Scientist: A lone lysine stands among the histidines of this site on Ribonuclease BN from Pseudomonadota.

The target is: MNVRVLGCSGAISSASDAAHDPGGTTALLVDEDILIDAGTGVAVLTDDELALVDHVFLTHSHLDHIAYLPLMIDAVGDARDTPVTVHASRATLDILQAHIFNNLIWPDFTRIPSPDAPGVRFEALETGEHVTLNGRTVTGLPARHTVPSMGFAITSDTACLAFSGDTTSNPEFWATVCALPGLRHVIVETAYPDAQIALAHAAHHYCPSLVADDLRGVQMKAELLISHLKPPHGAQILDELRAALPGVSLRALRAGEVLIL

The starting nanobody is: QLQLVESGGGLVQPGGSLRLSCAASGFTFSDYAMAWVRQPHGKGLEYIATINKEPTDIWYSDSVKGRFTISRDNAKNTLYLQMNSLKPEDTAMYYCARLDVGEGSDVPEYKGQGTQVTVSS

Structure prediction before any mutation:
């Protein structure tokens, strides 16, 4: 099982920064057919690669996690004879239906080209529920964000990767993932440095001290992959995490990398 | 027009109490997280408490935790700060702030004109 990081940015990066291209906003491709979030990072896929995506799993409805979804559904319609299936909480799907796929912002592809053969199909998935797709299992994980949200565990025959999505302090997430068999990596957001802890609370994101508090007394054997770093604070956030978690293997997640599980 | 008007400041002895209020207008108050921020004379701004819109989540800085209580009344468009066991170190200009939290933005916020709190023996 391959997990390709299409984008892991917490913000739209400037194309004028030629020294650094952090990629677009959050999108992970599992093998060829499963997409976890549909941020602007999806733009690196070719038309042929987009047409192979059968399933999209959404953590939540914020624009940096869904921005490419309406565009890709439209772009692949001629190349596909089956709908793209979007898996998310009922609350997230209701937001997409009411505010995006409403024939105002975007055509309602849940009914186009026809109700019997739509461009997109919605399937509800709640925390603790799972979907198994050709030997890969995607399970909803608890998250605490400003809108309804979840993380995902992605499990192969031999290994597991956990993805926090966007979240603030949430001990239930860590308790859940530490119980997962074969856990190798945890992709966890850390959007703010500790100096901005007030903003981390208000925006329902992590800062390093909040991660460290939730891991107090937890034996984390998996490697932490830090995502959603907000420029220019990325190096500061990583330094604070390393200082607060000296016994934990951790590094920044990088756009374009492939995790082999 | 967006307005935040702080009131309830004054001179108080150490160990005393004050209750600050912030009247909000020109926006849908119940849609926003709010904060109290203070600035001692000649020093930088310090966030001291935050509260989300519901409210279900409250945060306090270590400097005020256990002594100050943030609250809100969404029906009255009002934010409150109850300050107990006041210390000379609490002397500052106190601001009510609307937090415009979102993805891709670091710190757009609006604050009022402030209310002075002076703690002196």
């Amino acid at each position: 099982m391959n997990v390709r990081v299409l984008g892991c940015s917490g913000a739209i990066s400037s194309a004028s920064d030629a020294a650094h291209d952090p990629g677009g906003t959050t999108a992970l491709l599992v093998d060829e057919d499963i997409l976890i979030d549909a941020g602007t990072g999806v733009a690196v896929l070719t038309d042929d690669e987009l047409a192979l995506v059968d399933h999209v799993f959404l953590t939540h409805s914020h624009l940096d996690h869904i921005a490419y979804l309406p565009l890709m559904i439209d772009a692949v319609g001629d190349a596909r004879d089956t709908p793209v299936t979007v898996h998310a909480s009922r609350a997230t799907l209701d937001i997409l239906q009411a505010h995006i796929f409403n024939n105002l912002i975007w055509p309602d592809f849940t009914r186009i080209p026809s109700p019997d053969a739509p461009g997109v199909r919605f399937e509800a998935l709640e925390t603790g529920e799972h979907v198994t797709l050709n030997g890969r299992t995607v399970t909803g994980l608890p998250a605490r964000h400003t809108v309804p949200s979840m993380g995902f565990a992605i499990t192969s025959d031999t290994a597991c990767l956990a993805f926090s999505g966007d979240t603030t302090s949430n001990p239930e997430f860590w308790a859940t993932v530490c119980a997962l068999p074969g856990l190798r990596h945890v992709i966890v957001e850390t959007a703010y440095p500790d100096a901005q802890i007030a903003l981390a609370h208000a925006a329902h994101h992590y800062c390093p001290s909040l991660v460290a508090d939730d891991l107090r007394g937890v034996q984390m054997k998996a490697e932490l992959l830090i995502s959603h770093l907000k420029p220019p604070h990325g190096a500061q956030i990583l330094d604070e995490l390393r200082a607060a978690l000296p016994g934990v293997s951790l590094r920044a997640l990088r756009a374009g990398e492939v995790l082999i599980l | 027009q967006l307005q935040l008007v702080e009131s309830g400041g004054g001179l108080v002895q150490p160990g005393g109490s004050l209750r600050l209020s912030c009247a909000a207008s020109g926006f849908t108050f119940s849609d926003y997280a709010m904060a109290w921020v203070r600035q001692p004379h000649g020093k930088g701004l310090e966030y001291i408490a935050t509260i989300n819109k519901e409210p279900t989540d409250i945060w306090y800085s270590d400097s005020v935790k256990g002594r100050f209580t943030i609250s809100r009344d969404n029906a009255k468009n009002t934010l409150y700060l109850q300050m107990n066991s006041l210390k000379p170190e609490d002397t500052a200009m106190y601001y009510c702030a609307r937090l415009d939290v979102g993805e891709g933005s670091d710190v757009p916020e609006y604050k009022g004109q402030g209310t002075q709190v002076t703690v002196s023996s």

Colleague: The structures and binding effects here are all inferred by computation, not observed. Numbering runs sequentially along each chain, without an antibody scheme, and edited residues are always the binder's.

Scientist: Which way does binding move with P55E and V107G?

Colleague: Downward, by prediction. Pro55 has no lasting target contact, while Val107 rests on the target's helical Leu199. The variant cannot be placed reliably, and neither edit can be blamed alone. The start remains the working design.

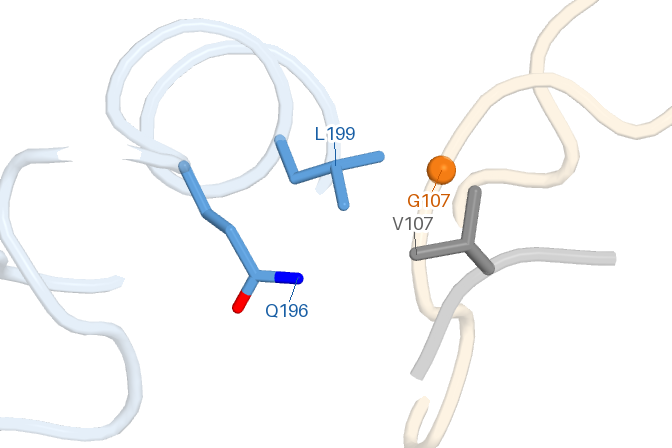
V107G beside target Gln196 and Leu199, with old side chains gray, new ones orange and target residues blue. Here and below, any dashes link polar atoms that lie close in one sampled model; the discussion ignores those that don't recur across predictions.

Scientist: Would G102R with P108K disrupt binding?

Colleague: No, predicted binding improves, and both enter the working design. Gly102 grazes target Lys230, and Arg102 also brushes target Tyr192. Neither residue at 108 makes steady contact. Binder Glu103 gains a backbone hydrogen bond to target Lys230, so the pair may help by settling the loop.

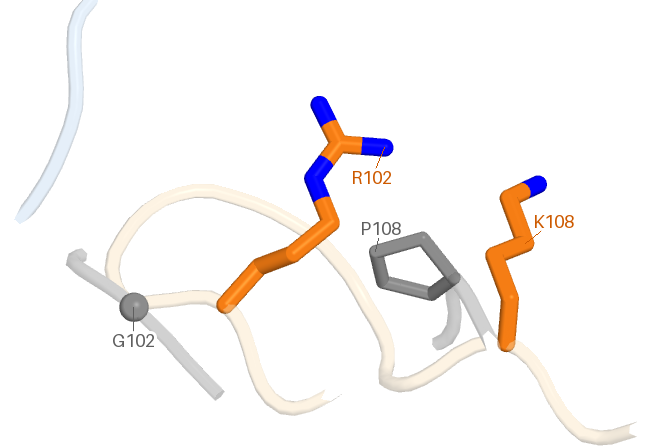
G102R and P108K, with no target residue near enough to draw.

Scientist: Would I regret ordering W59T?

Colleague: Probably; modelled binding worsens, so Trp59 stays. Its ring lies against target Ile197, Ala198 and His201 and hydrogen-bonds to that histidine. Threonine yields no dependable pose, leaving the cause uncertain.

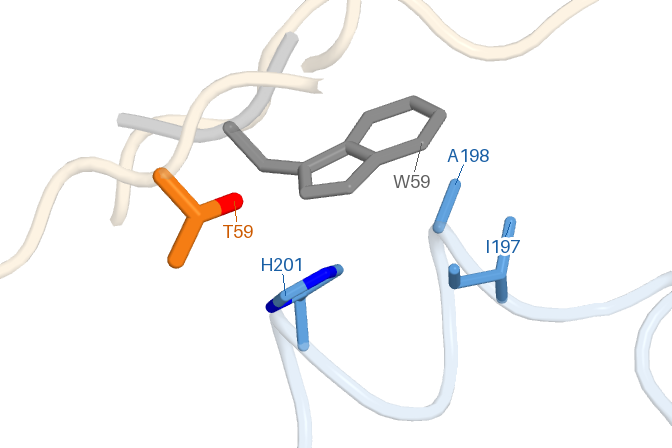
W59T beside target Ile197, Ala198 and His201.

Scientist: After T50G and D57N, how does the binder compare with the working design?

Colleague: It is predicted to bind worse, and both are dropped. Thr50 sits against target Ala198, while Asp57 touches and hydrogen-bonds to target His204. Removing a side chain and a charge might loosen that patch, but the variant's placement is too uncertain to tell.

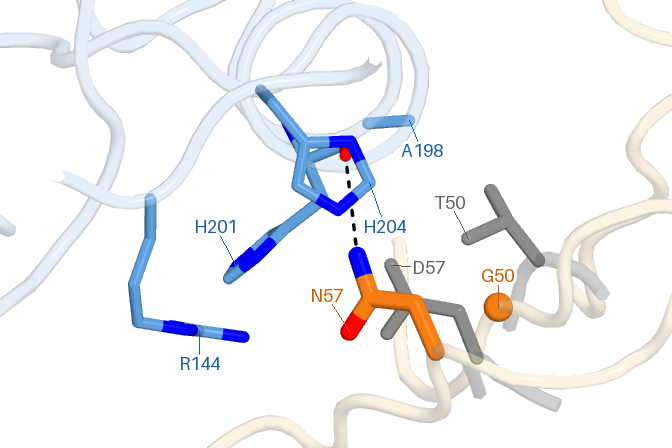
T50G and D57N with target Arg144, Ala198, His201 and His204.

Scientist: What direction does binding take with D57S and G104Y?

Colleague: There is no clear computed change, so neither is kept. Ser57 loses aspartate's hydrogen bond to target His204. Where Gly104 only skims the surface, Tyr104 lies against target Gly10, Ala11, Ile12, Thr25 and Asp64, and its backbone bonds to target Lys230. Binder Val101 also leaves target Ala202. Gains and losses may cancel.

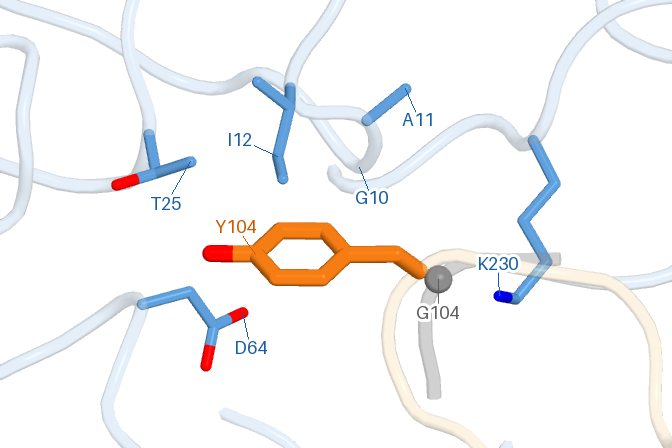
G104Y among target Gly10, Ala11, Ile12, Thr25, Asp64 and Lys230.

Scientist: Does D106Q disrupt binding?

Colleague: Yes, predicted binding weakens, so Asp106 stays. It hydrogen-bonds to target His233, whereas glutamine merely brushes target Gln196 and His233. The shorter, charged side chain probably suits that histidine better.

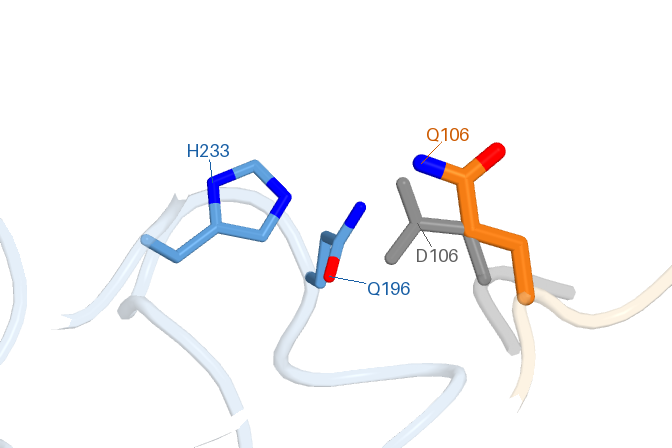
D106Q beside target Gln196 and His233.

Scientist: Is L99G an order I'd regret?

Colleague: Probably; expected binding is far worse, and Leu99 remains. It meets target Leu199 in a hydrophobic contact that glycine has no side chain to supply. That loss is a plausible cause, though the variant has no trustworthy pose.

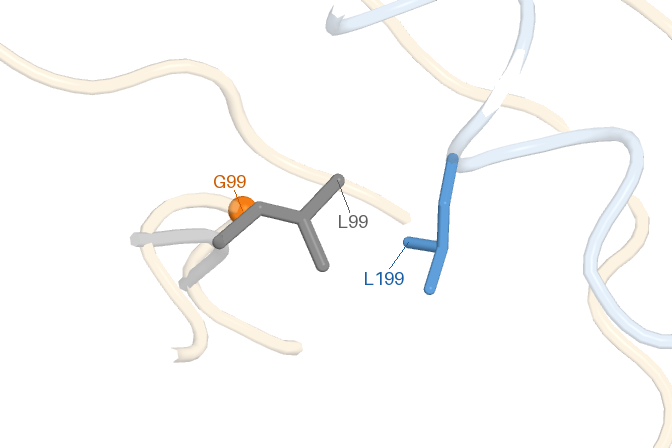
L99G laid onto the earlier design's pose, beside target Leu199.

Scientist: How does V107G alone compare with the working design?

Colleague: It is predicted to bind far better and is carried forward. Valine's packing against target Leu199 gives way to glancing contacts with target Tyr192, Gln196 and Leu199. Elsewhere, binder Tyr47 reaches target Ile197, binder Leu99 meets target Ala198, and binder Gly104 forms a backbone-to-backbone hydrogen bond with target Ile12. A small, flexible residue may let the loop seat better. The first trial includes this edit too, but alongside P55E and without Arg102 and Lys108, so context seems to matter.

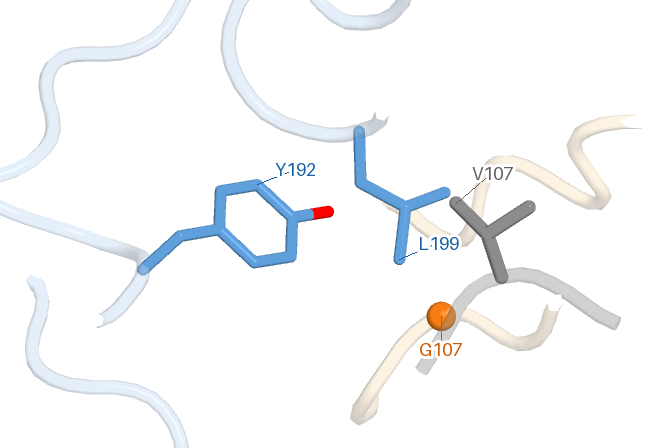
V107G beside target Tyr192 and Leu199.

Scientist: Which way does L99W shift binding?

Colleague: Sharply downward in the prediction, so leucine stays. Leu99 rests on target Ala198, and tryptophan adds target Leu199 and Ala202. However, the new contacts of binder Tyr47 and Gly104 disappear, and binder Glu109 leaves target Leu199. The bulky ring may gain local contact by displacing its neighbours.

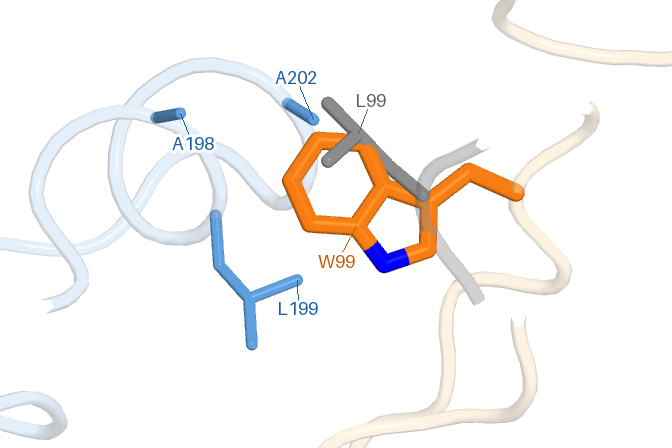
L99W beside target Ala198, Leu199 and Ala202.

Scientist: Would K108F disrupt binding?

Colleague: Yes, severely, as modelled, and it is dropped. Lys108 only grazes target Leu199, and phenylalanine holds no steady contact. Binder Trp59 gains packing and binder Asp106 a backbone bond, but binder Tyr47, Leu99 and Arg102 lose contacts with target Ile197, Ala198 and Tyr192, respectively. The effect seems indirect, perhaps through loop shape.

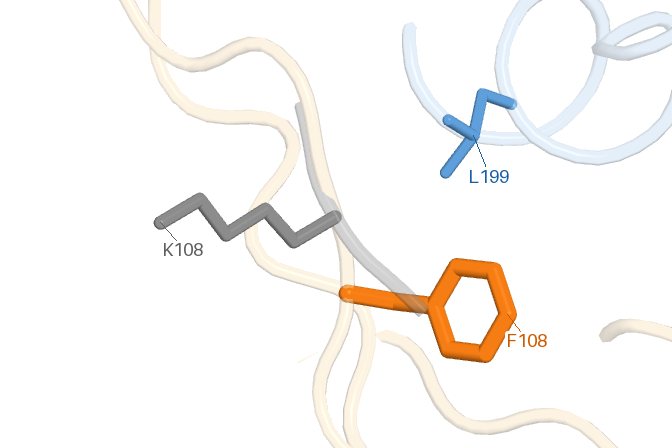
K108F beside target Leu199.

Scientist: Would I regret R102G with G107T?

Colleague: Probably; computed binding falls steeply, so neither is kept. Arg102's backbone bonds to target Tyr192 and Lys230, while Gly102 just skims the tyrosine. Thr107 loses glycine's light contacts, and binder Glu103 and Gly104 lose their backbone bonds to target Lys230 and Ile12. Either edit could be unsettling the loop.

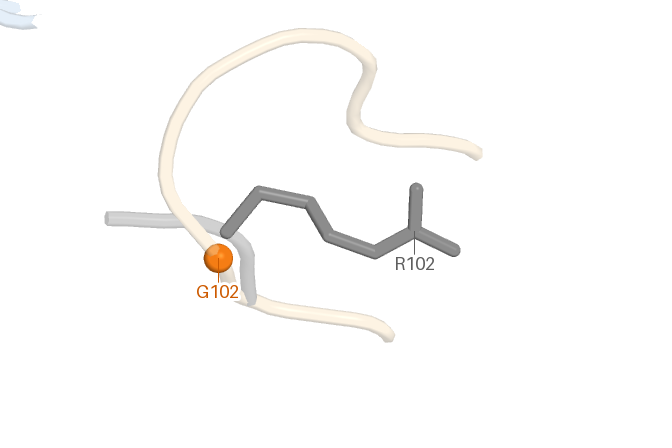
R102G, with no target residue close enough to show.

Scientist: How does E54D with W59S compare with the working design?

Colleague: It binds better by prediction, and both are adopted. Neither residue at 54 holds a target contact. Ser59 gives up target Ile197 but keeps the packing and hydrogen bond with target His201. Binder Tyr47 gains that histidine, and binder Thr50 shifts from target Ala198 to His201 and Ala202, although binder Arg102 loses its bond to target Tyr192. Serine may make room at the helix, but threonine's poorer result suggests size is not everything, and E54D may contribute.

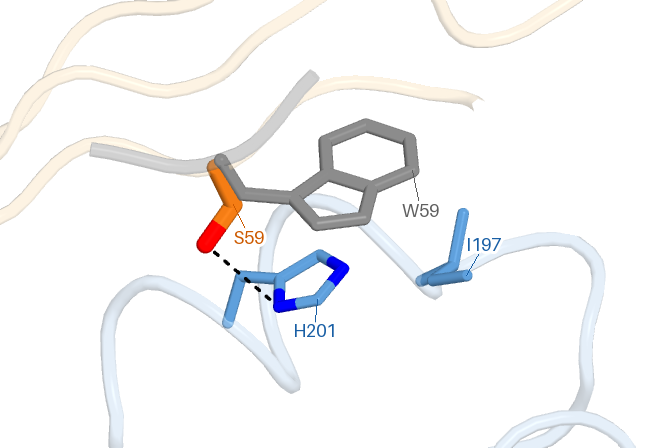
W59S beside target Ile197 and His201.

Scientist: Where does binding go with A35Y and D106Y?

Colleague: Downward, as computed, so both are left out. Tyr35 turns alanine's faint touch on target Ala198 into packing. Tyr106 only brushes target Pro231, giving up aspartate's hydrogen bonds to target Gln196 and His233. That loss would fit the D106Q result, though this trial doesn't isolate it.

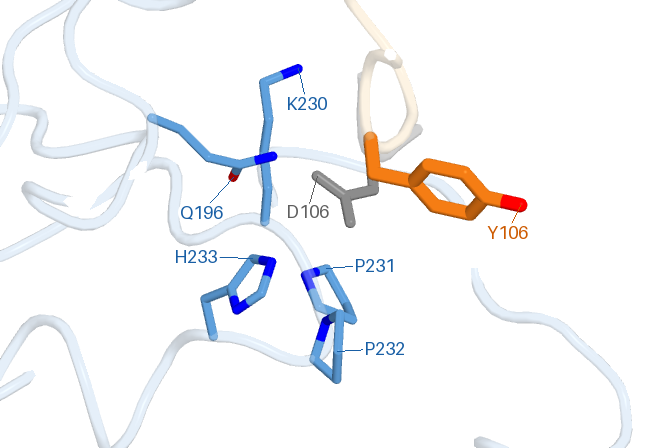
D106Y with target Gln196, Lys230, Pro231, Pro232 and His233.

Scientist: Would N52M with G107D disrupt binding?

Colleague: Yes, predicted binding is much worse, and the working design stands. Asn52 hydrogen-bonds to the backbone of target Ala202, while methionine finds no steady partner. Unlike glycine, Asp107 bonds to target Tyr192 and Gln196 and forms a salt bridge with target Lys230. Binder Leu45 and Glu109 gain contacts too, but binder Thr50 leaves target His201 and Ala202, and binder Asp57 loses its bond to target His204. Engaging one patch may pull the binder off another.

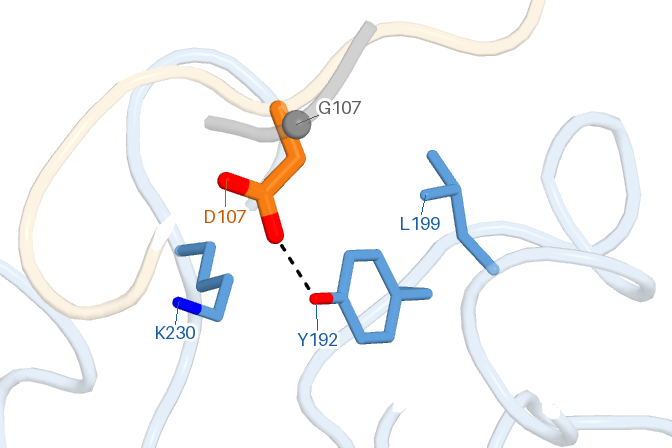
G107D beside target Tyr192, Leu199 and Lys230.

Scientist: Is S105G something I'd regret ordering?

Colleague: Not really; expected binding is about the same, and Ser105 stays. Both residues hydrogen-bond to target Lys230 through their backbone, which may explain why the side chain matters little.

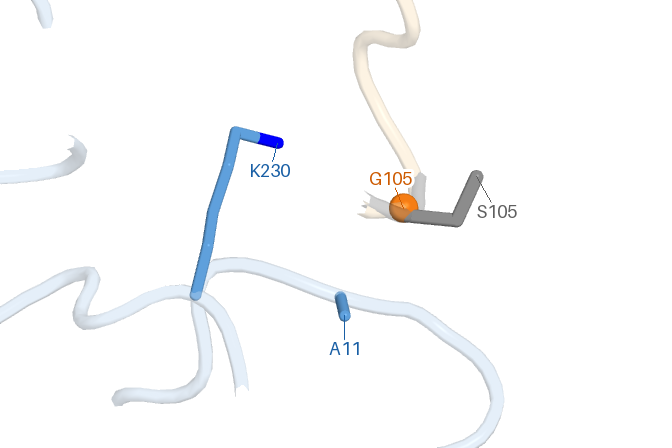
S105G beside target Ala11 and Lys230.

Scientist: Following K108P, how does the binder compare with the working design?

Colleague: It is modelled to bind worse, so Lys108 remains. Proline loses lysine's slight touch on target Leu199. Binder Arg102 regains its bond to target Tyr192, but binder Gly104 and Ser105 lose their backbone bonds, and binder Glu103 approaches the similarly charged target Asp64. Proline's rigidity may distort the loop.

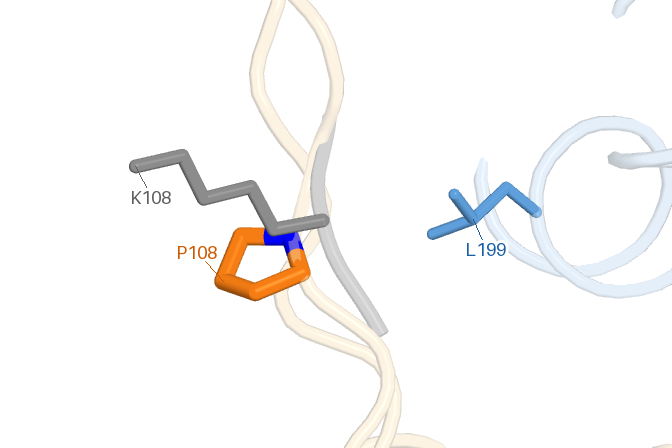
K108P beside target Leu199.

Scientist: Which design is best overall?

Colleague: The one carrying E54D, W59S, G102R, V107G and P108K. It is predicted to bind far better than the start, with a confidently modelled interface.

Its sequence is: QLQLVESGGGLVQPGGSLRLSCAASGFTFSDYAMAWVRQPHGKGLEYIATINKDPTDISYSDSVKGRFTISRDNAKNTLYLQMNSLKPEDTAMYYCARLDVREGSDGKEYKGQGTQVTVSS

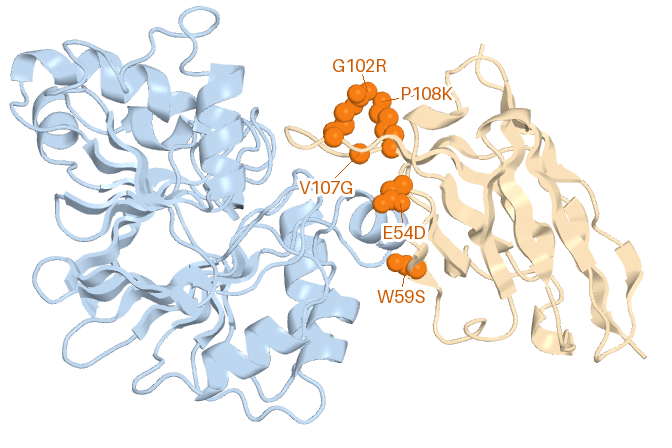
The whole final complex, with the target pale blue, the binder pale orange and side chains that differ from the start as orange spheres.

Scientist: So what does this target want from a binder?

Colleague: The predictions favor engaging two patches together. Along the target's stretch from Ile197 to His204, binder Tyr47, Thr50, Leu99 and Val101 supply packing, while the compact polar Asn52, Asp57 and Ser59 supply hydrogen bonds. Position 99 does best with a medium hydrophobic side chain, leucine far outranking glycine and tryptophan. Serine at 59 is supported only together with Asp54.

At the other patch, the backbone of binder residues 102 to 105 bonds to target Lys230 and Ile12, and binder Glu103 reaches target His62 and His205. Here the predictions favor aspartate at 106 for target Gln196 and His233, glycine at 107 and lysine at 108. Arginine at 102 has support only from paired edits, and 105 accepts serine or glycine.

They disfavor threonine at 59, glutamine at 106, valine at 107 in this loop, and phenylalanine or proline at 108. They also argue against larger side chains that gain local contacts at the expense of the rest of the interface.